# Side-chain replacements in a minibinder against an Actinomyces competence regulator

The target is the regulator of competence-specific genes from Actinomyces, possibly a single domain of it.

Target sequence: MTPMATDSKDERRSADTALVRELLDGLAPLRCRARAMFGAWMIYVDDKPLCIVDNGEVFIKRSTADALFEGIAQLAPPYPGAKDYWLLDGALLRASPDRVRELVAAVADALPEPKRRPAPPASR

Starting binder sequence: PLPELSPAEVERYEPEAQQFWFENPLEVEAAAREEGLDPPPDEPPSPEFEERVFRVMVALIRARQQ

Here is the predicted structure of the unmutated complex.
């Protein structure tokens, strides 16, 4: 009889973590990693940051692969004042993980290689 | 070393933290790594870790204003 229904933020963060794990599972065998910071997640493919997960929504960076998103995603900023990203429909994420992987792979191919490389200082 | 931030400075930069990270994730990661901040990638960070990365971000923003 003490539960004030005010902790929906913690439930949202737990749901985002689960969403990211499911997303990463569906992206295999793409080389992916995720990083959480400041209330959101960044997903990297081949060390290219290309996907934001925040508040249950999945945003994919615009690129020369934009034509693949027409008709299946909407442009939306992940926060006020941001550039538009492709906001994926939750139904697409749940029902079509192979299609999502194809979209993400196309974006990863379209994005430039990371400018800085952490070269191991091992032998030079 | 990381800047010490007053409450007023925190309030000034806090709205920009997520934006800066979204726009510069690799730079923030590299700068954080130089400060010894290397968390597990698959979990949300502690508030202490996040605060230290925030200070890294402010240092990067200030360096760009120079």
């Amino acid at each position: 009889m003490t539960p004030m229904a005010t902790d929906s933020k913690d439930e949202r963060r737990s749901a985002d973590t689960a969403l990211v794990r499911e997303l990463l599972d569906g992206l295999a065998p793409l080389r992916c990693r995720a990083r959480a910071m400041f209330g959101a997640w960044m997903i990297y493919v081949d060390d290219k940051p290309l996907c934001i997960v925040d508040n249950g929504e999945v945003f994919i960076k615009r690129s020369t692969a934009d034509a693949l998103f027409e008709g299946i995603a909407q442009l939306a900023p992940p926060y006020p004042g941001a550039k538009d990203y492709w906001l994926l429909d939750g139904a697409l994420l749940r029902a079509s993980p192979d299609r999502v992987r194809e979209l993400v792979a196309a974006v990863a191919d379209a994005l430039p290689e990371p400018k800085r490389r952490p070269a191991p200082p091992a032998s030079r | 070393p990381l800047p010490e931030l007053s409450p007023a400075e925190v309030e000034r930069y806090e709205p920009e933290a997520q934006q800066f990270w979204f726009e510069n994730p690799l730079e923030v990661e590299a700068a954080a790594r130089e400060e010894g901040l290397d968390p597990p990638p698959d979990e949300p960070p502690s508030p202490e870790f996040e605060e230290r990365v925030f200070r890294v971000m402010v240092a990067l923003i200030r360096a760009r204003q120079q």

All structures and effects on binding described here are computed predictions, not laboratory measurements.

## Position 37 in the binder's loop

The replacement L37->Q, in the loop between binder helices 2 and 3, is predicted to bind worse than its parent, the starting design. Neither side chain makes steady contact with the target. Salt bridges appear elsewhere, but binder A17 loses target F38 and binder W21 loses target A36, suggesting an indirect effect.

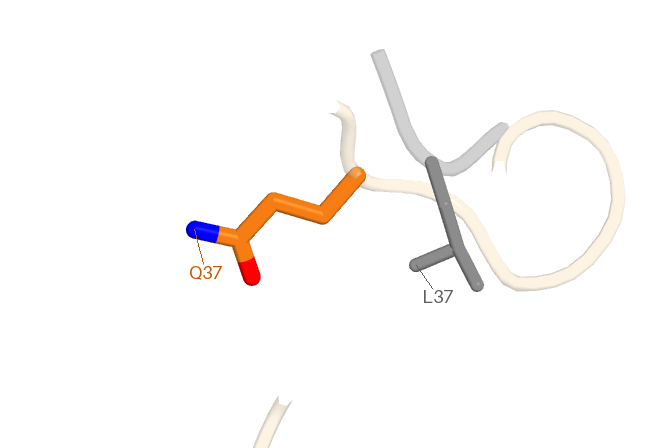
L37->Q, with no target residue near enough to draw; close-ups show old side chains in gray, new ones in orange and target residues in blue. Only one of the repeated predictions is pictured each time, with dashes for its possible hydrogen bonds; the text follows the consensus of the predictions, so the two can differ.

L37->R is also expected to hurt. Arginine finds no partner either, and binder W21, L26 and P44 lose contact with target A36, Y44 and W41, respectively. Both polar replacements may disturb how leucine supports the loop, although the contacts do not establish this. L37 stays.

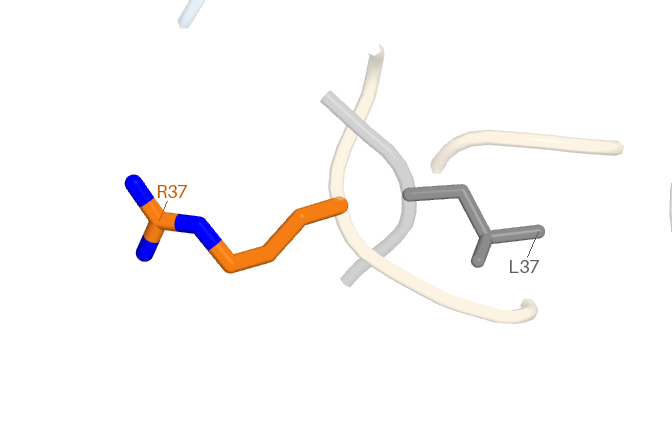
L37->R, with no target residue close enough to be shown.

## Helix 3 against target M37 and F38

With F49->L in helix 3, the binder is predicted to bind more weakly. The phenylalanine rests against target M37, whereas leucine has no lasting contact, and nearby binder V53 loses target F38. The larger ring is probably needed to reach the methionine, and it is retained.

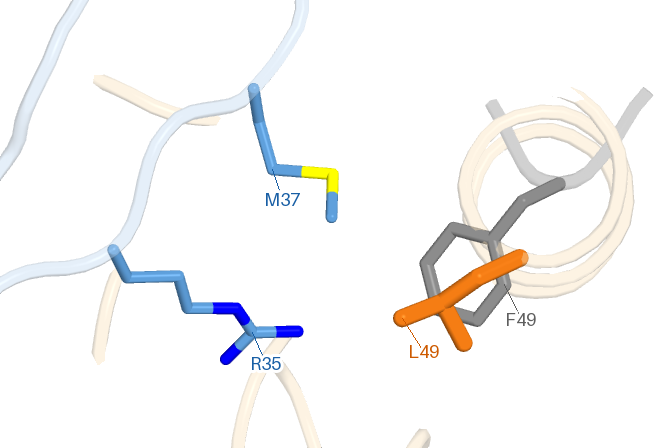
F49->L beside target R35 and M37.

A turn further along, F54->I is predicted to be helpful. Both residues touch target F38, and binder E50 gains a salt bridge with target R13. The compact isoleucine may fit better beside the target's ring, but the unchanged partner leaves the cause uncertain. This variant becomes the parent.

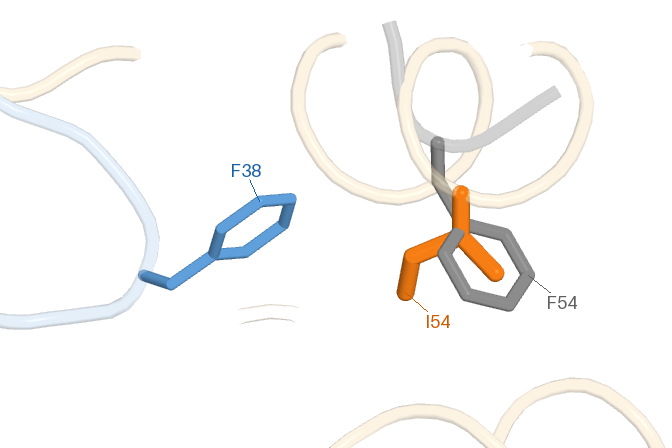
F54->I next to target F38.

## Polar side chains near target R35 and F38

R33->Q, in binder helix 2, is predicted to be harmless but no improvement. The arginine lies near the like charge of target R35, while glutamine makes no steady contact. Any repulsion appears to cost little, and the parent is unchanged.

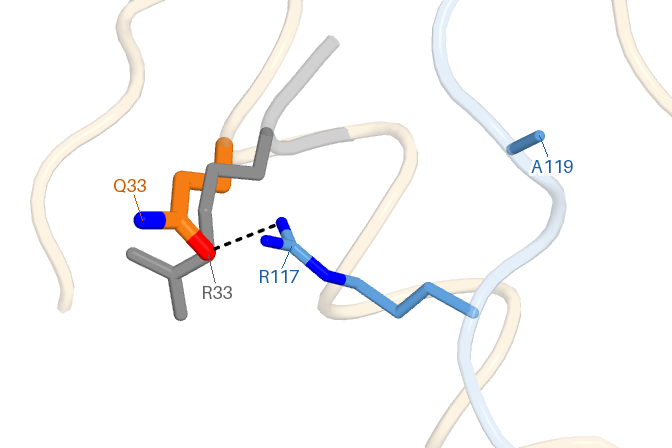
R33->Q with target R117 and A119.

The helix 1 variant Q18->L is predicted to bind worse and is set aside. Glutamine both touches target F38 and hydrogen-bonds to its backbone. Leucine keeps only the nonpolar contact, and its shape may not suit the site well enough to offset the lost bond.

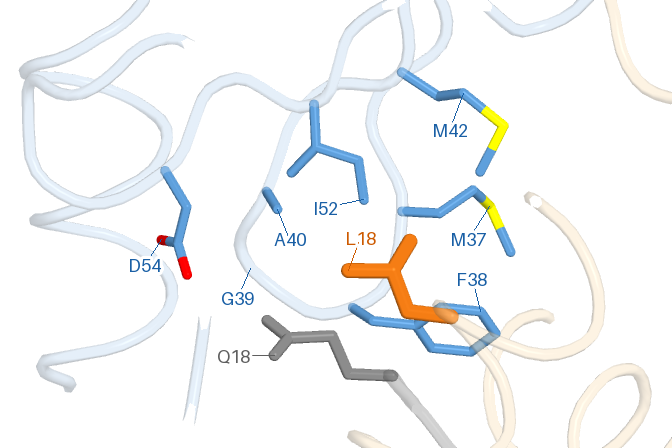
Q18->L among target M37, F38, G39 and A40.

## The loop along target A34 to W41

Together, the loop replacements D42->W and P45->M are predicted to be harmful. Aspartate only grazes target A34 and W41, while tryptophan lies against both and reaches target V20, R21 and L24. Methionine keeps proline's contact with target M37 but not with A36, and binder P44 loses target A36 and W41. The larger contact surface at position 42 does not secure a gain, and neither replacement is kept.

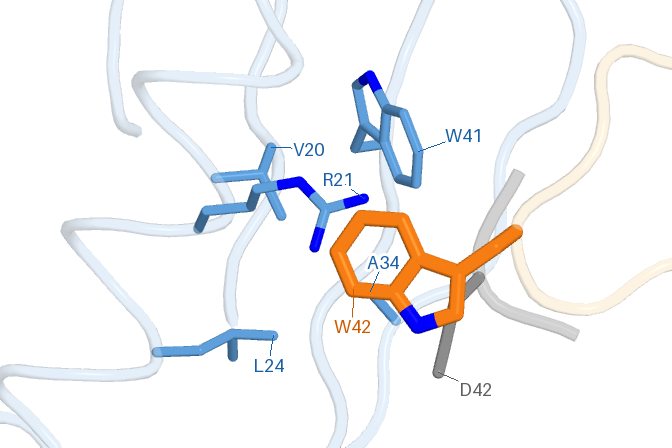
D42->W against target V20, R21, L24, A34 and W41.

P45->M alone is likewise predicted to bind more weakly. Binder positions 44 and 45 again lose target A36, although binder D42 gains hydrogen bonding to the backbone of target A34. Proline's rigid ring probably holds the loop against this strand, so it stays. This replacement could account for the preceding result, leaving the effect of W42 unresolved.

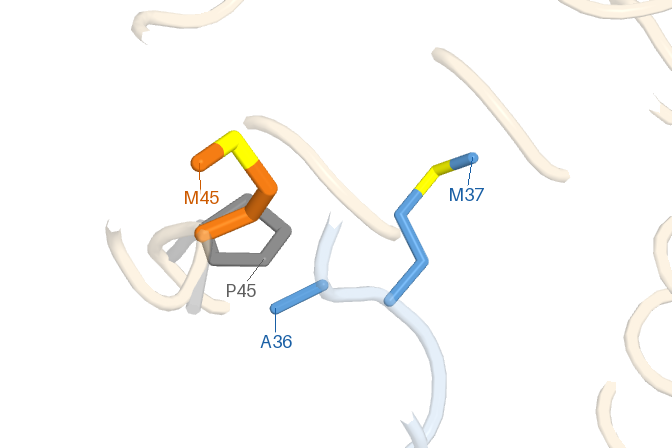
P45->M beside target A36 and M37.

## Helix 1 against target A40, I52 and Y79

F22->A, in helix 1, is predicted to bind far worse. The phenylalanine spans a hydrophobic patch formed by target A40, I52 and Y79, of which alanine reaches only Y79. Removing the ring probably leaves much of this patch uncovered.

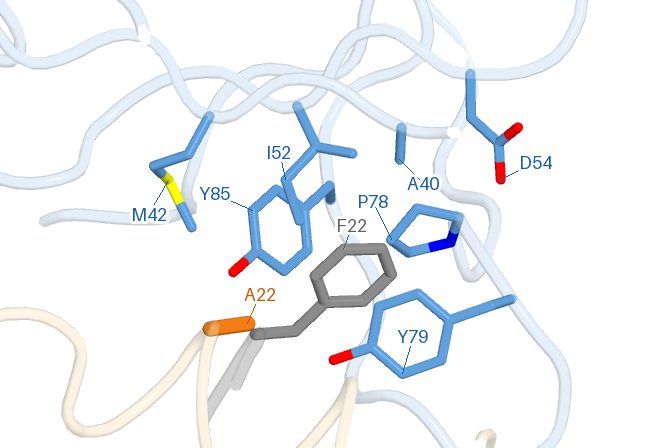
F22->A facing target A40, M42, I52 and Y79.

F22->H is expected to hurt greatly as well. Histidine also retains only target Y79, which suggests that a smaller, polar ring is a poor match for the nonpolar A40 and I52. The parent keeps F22.

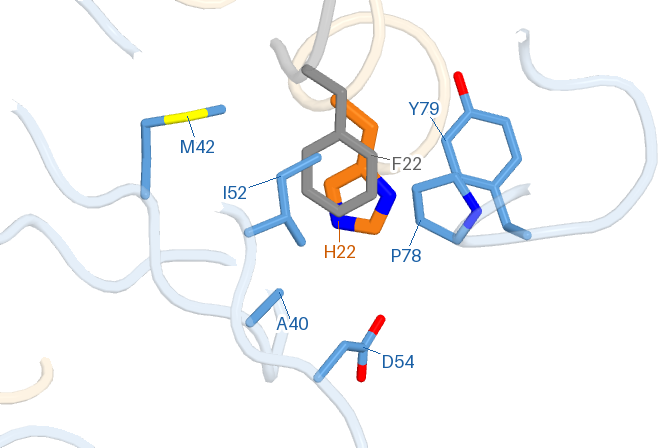
F22->H near target A40, I52, D54 and Y79.

## Helix 3 and the backbone of target F38

Shortening a helix 3 side chain with E50->D is predicted to be very harmful. Glutamate forms a salt bridge with target R13, touches target F38 and hydrogen-bonds to its backbone. Aspartate has the same charge but keeps none of these contacts, and binder W21 also loses target A40 and W41. Reach evidently matters more than charge alone.

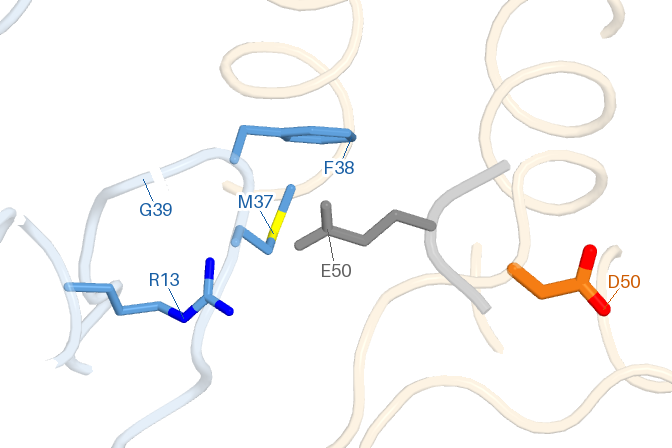
E50->D with target R13, M37, F38 and G39.

The E50->N variant is predicted to bind worse, though by less than E50->D. Asparagine preserves the hydrogen bond to the backbone of target F38, but gives up the nonpolar contact there and the salt bridge. The surviving bond may explain the milder penalty. E50 is retained.

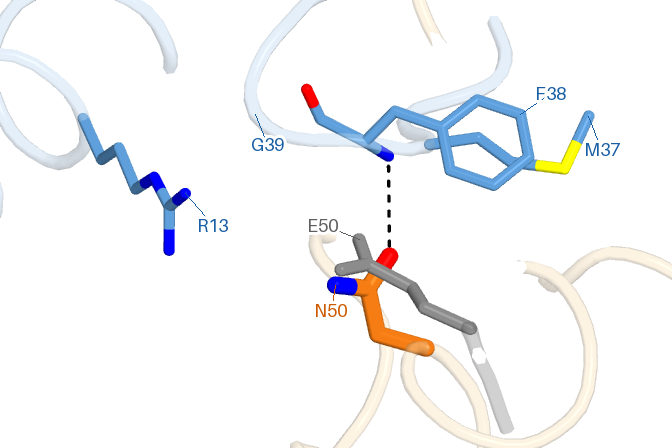
E50->N with target R13, M37, F38 and G39.

## Helices 1 and 2 across the target's sheet

Combining P25->A in helix 2 with D42->Q in the loop is expected to hurt. Proline contacts target M42 and P49, and alanine only P49. Glutamine, like aspartate, merely brushes target A34 and W41, while binder W21 loses target A40 and W41. Reduced packing at position 25 is a plausible cause, but neither replacement is tested alone, and both are dropped.

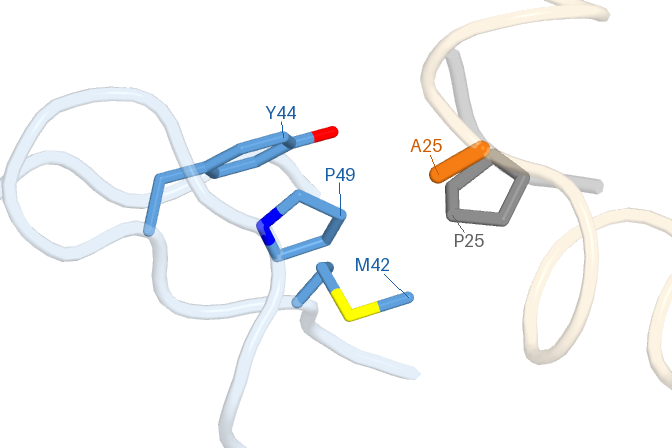
P25->A beside target M42, Y44 and P49.

The pair W21->F in helix 1 and M57->F in helix 3 is predicted to bind more weakly. The smaller ring at position 21 keeps target R35, M37 and M42 but loses F38, A40 and W41. Position 57 also loses target F38, and the binder shifts on the target. Either replacement could be responsible, and the parent retains both original residues.

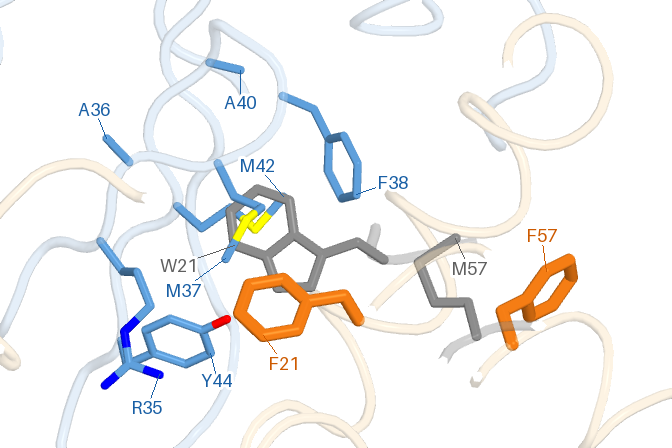
W21->F and M57->F, with target residues including R35, M37, F38 and M42.

F22->R is predicted to be harmful, though less so than alanine or histidine there. Arginine loses target A40 but still reaches I52 and Y79, and adds a salt bridge with target D54. Its long chain and charge pairing seem to compensate only partly for the ring, and it is not adopted.

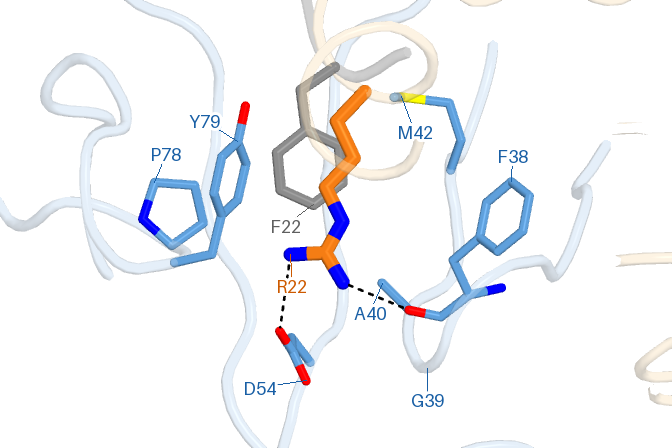
F22->R near target A40, D54 and Y79.

With A17->T in helix 1, the binder is predicted to bind far worse. Alanine touches target F38 and threonine does not, while binder W21, a turn away, loses target R35, A40 and W41. The branched side chain may distort the helix or hinder its close approach. A17 stays.

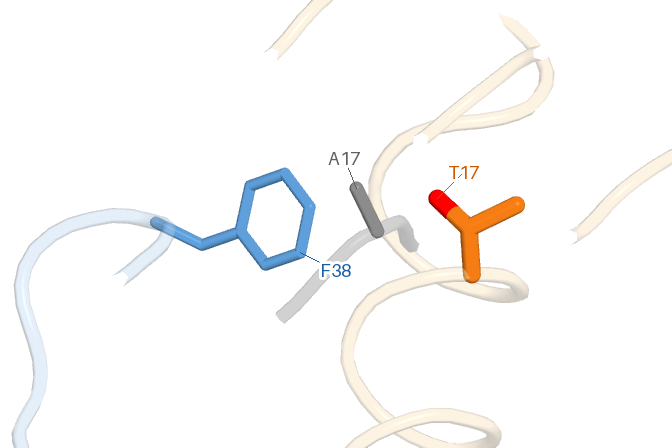
A17->T next to target F38.

## The loop at target W41

The loop replacement P44->Y is predicted to bind more tightly. Tyrosine keeps proline's contacts with target R13, A36 and W41, extends to G39 and hydrogen-bonds to W41. A broad ring with a polar tip appears to suit this partly polar surface. Binder E50 loses its salt bridge with target R13 and binder E23 its hydrogen bond to target Y79, so neither seems essential. This variant is the new parent.

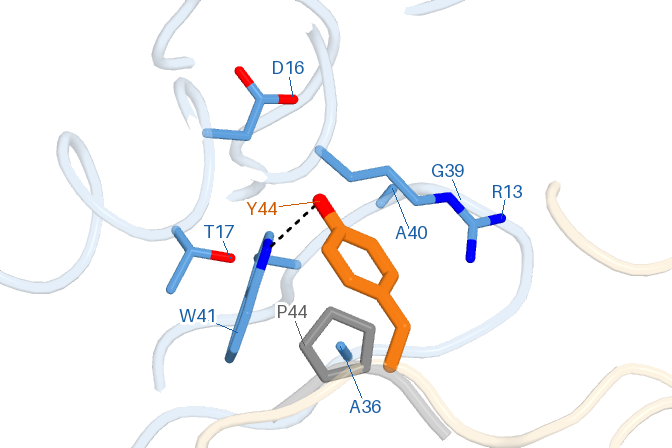
P44->Y among target R13, D16, T17, A36, G39 and W41.

## Helix 1 between target F38 and Y79

Q18->V with E23->Q, both in helix 1, is predicted to bind better, and both are carried forward. Valine keeps the contact with target F38 without the backbone hydrogen bond, and position 23 loses its marginal contact with target Y79. No new contact explains the gain. Leucine lost the same bond and fared worse in an earlier parent, so valine's compact shape may matter, but removing the charge at position 23 could equally be responsible.

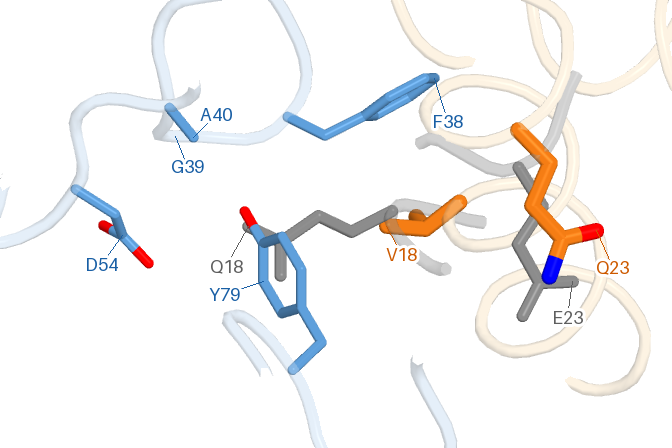
Q18->V and E23->Q, with target F38, G39, A40, D54 and Y79.

F22->L combined with R33->E in helix 2 is expected to hurt severely, and the parent stands. Leucine keeps target I52 and Y79 but loses A40 and M42. Glutamate removes the like charge near target R35 without forming a steady salt bridge. The other results at position 22 point to the missing ring as the likelier cause, though this variant cannot separate the two replacements.

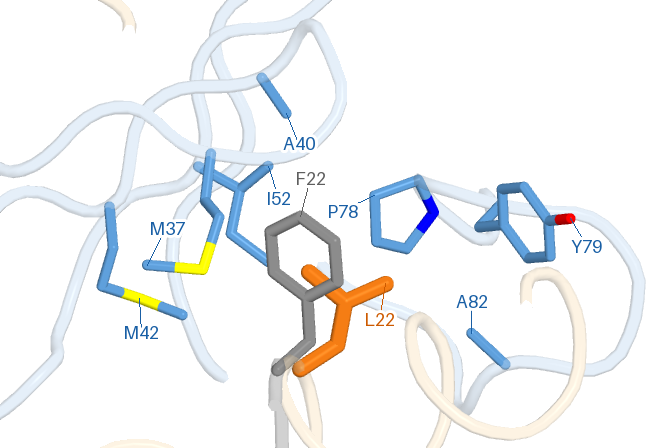
F22->L facing target A40, M42, I52 and Y79.

## The interface as a whole

The best design carries F54->I, P44->Y, Q18->V and E23->Q. It is predicted to bind far better than the starting design, and its interface is modelled with confidence.

Final binder sequence: PLPELSPAEVERYEPEAVQFWFQNPLEVEAAAREEGLDPPPDEYPSPEFEERVIRVMVALIRARQQ

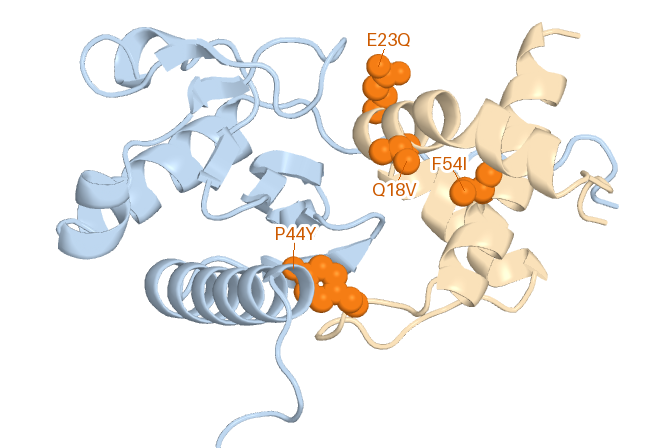
The final complex, with the target in pale blue, the binder in pale orange and the side chains that differ from the start as orange spheres.

The predictions favor a largely hydrophobic interface around target M37 and F38, covered by binder V18, W21, F49, V53, I54 and M57. Position 49 prefers phenylalanine to leucine, whereas position 54 prefers isoleucine to phenylalanine. Binder F22 spans target A40, M42, I52 and Y79, and no tested substitute matches it. Binder P25 and L26 continue the nonpolar contact over target Y44 and P49.

In the binder's loop, the predictions favor tyrosine at 44 against target W41 and proline at 45 against target A36. Among polar contacts, they favor a glutamate at 50, long enough to both touch target F38 and bond to its backbone. Binder E29, which pairs with target R33 and R35, and binder D38, which pairs with R35, remain untested.

The changes to avoid, according to the predictions, are a smaller or polar residue at binder position 22, a shorter one at 50, threonine at 17, leucine at 18, methionine at 45 and a polar replacement for L37. Added salt bridges do not reliably make up for lost hydrophobic packing on this target.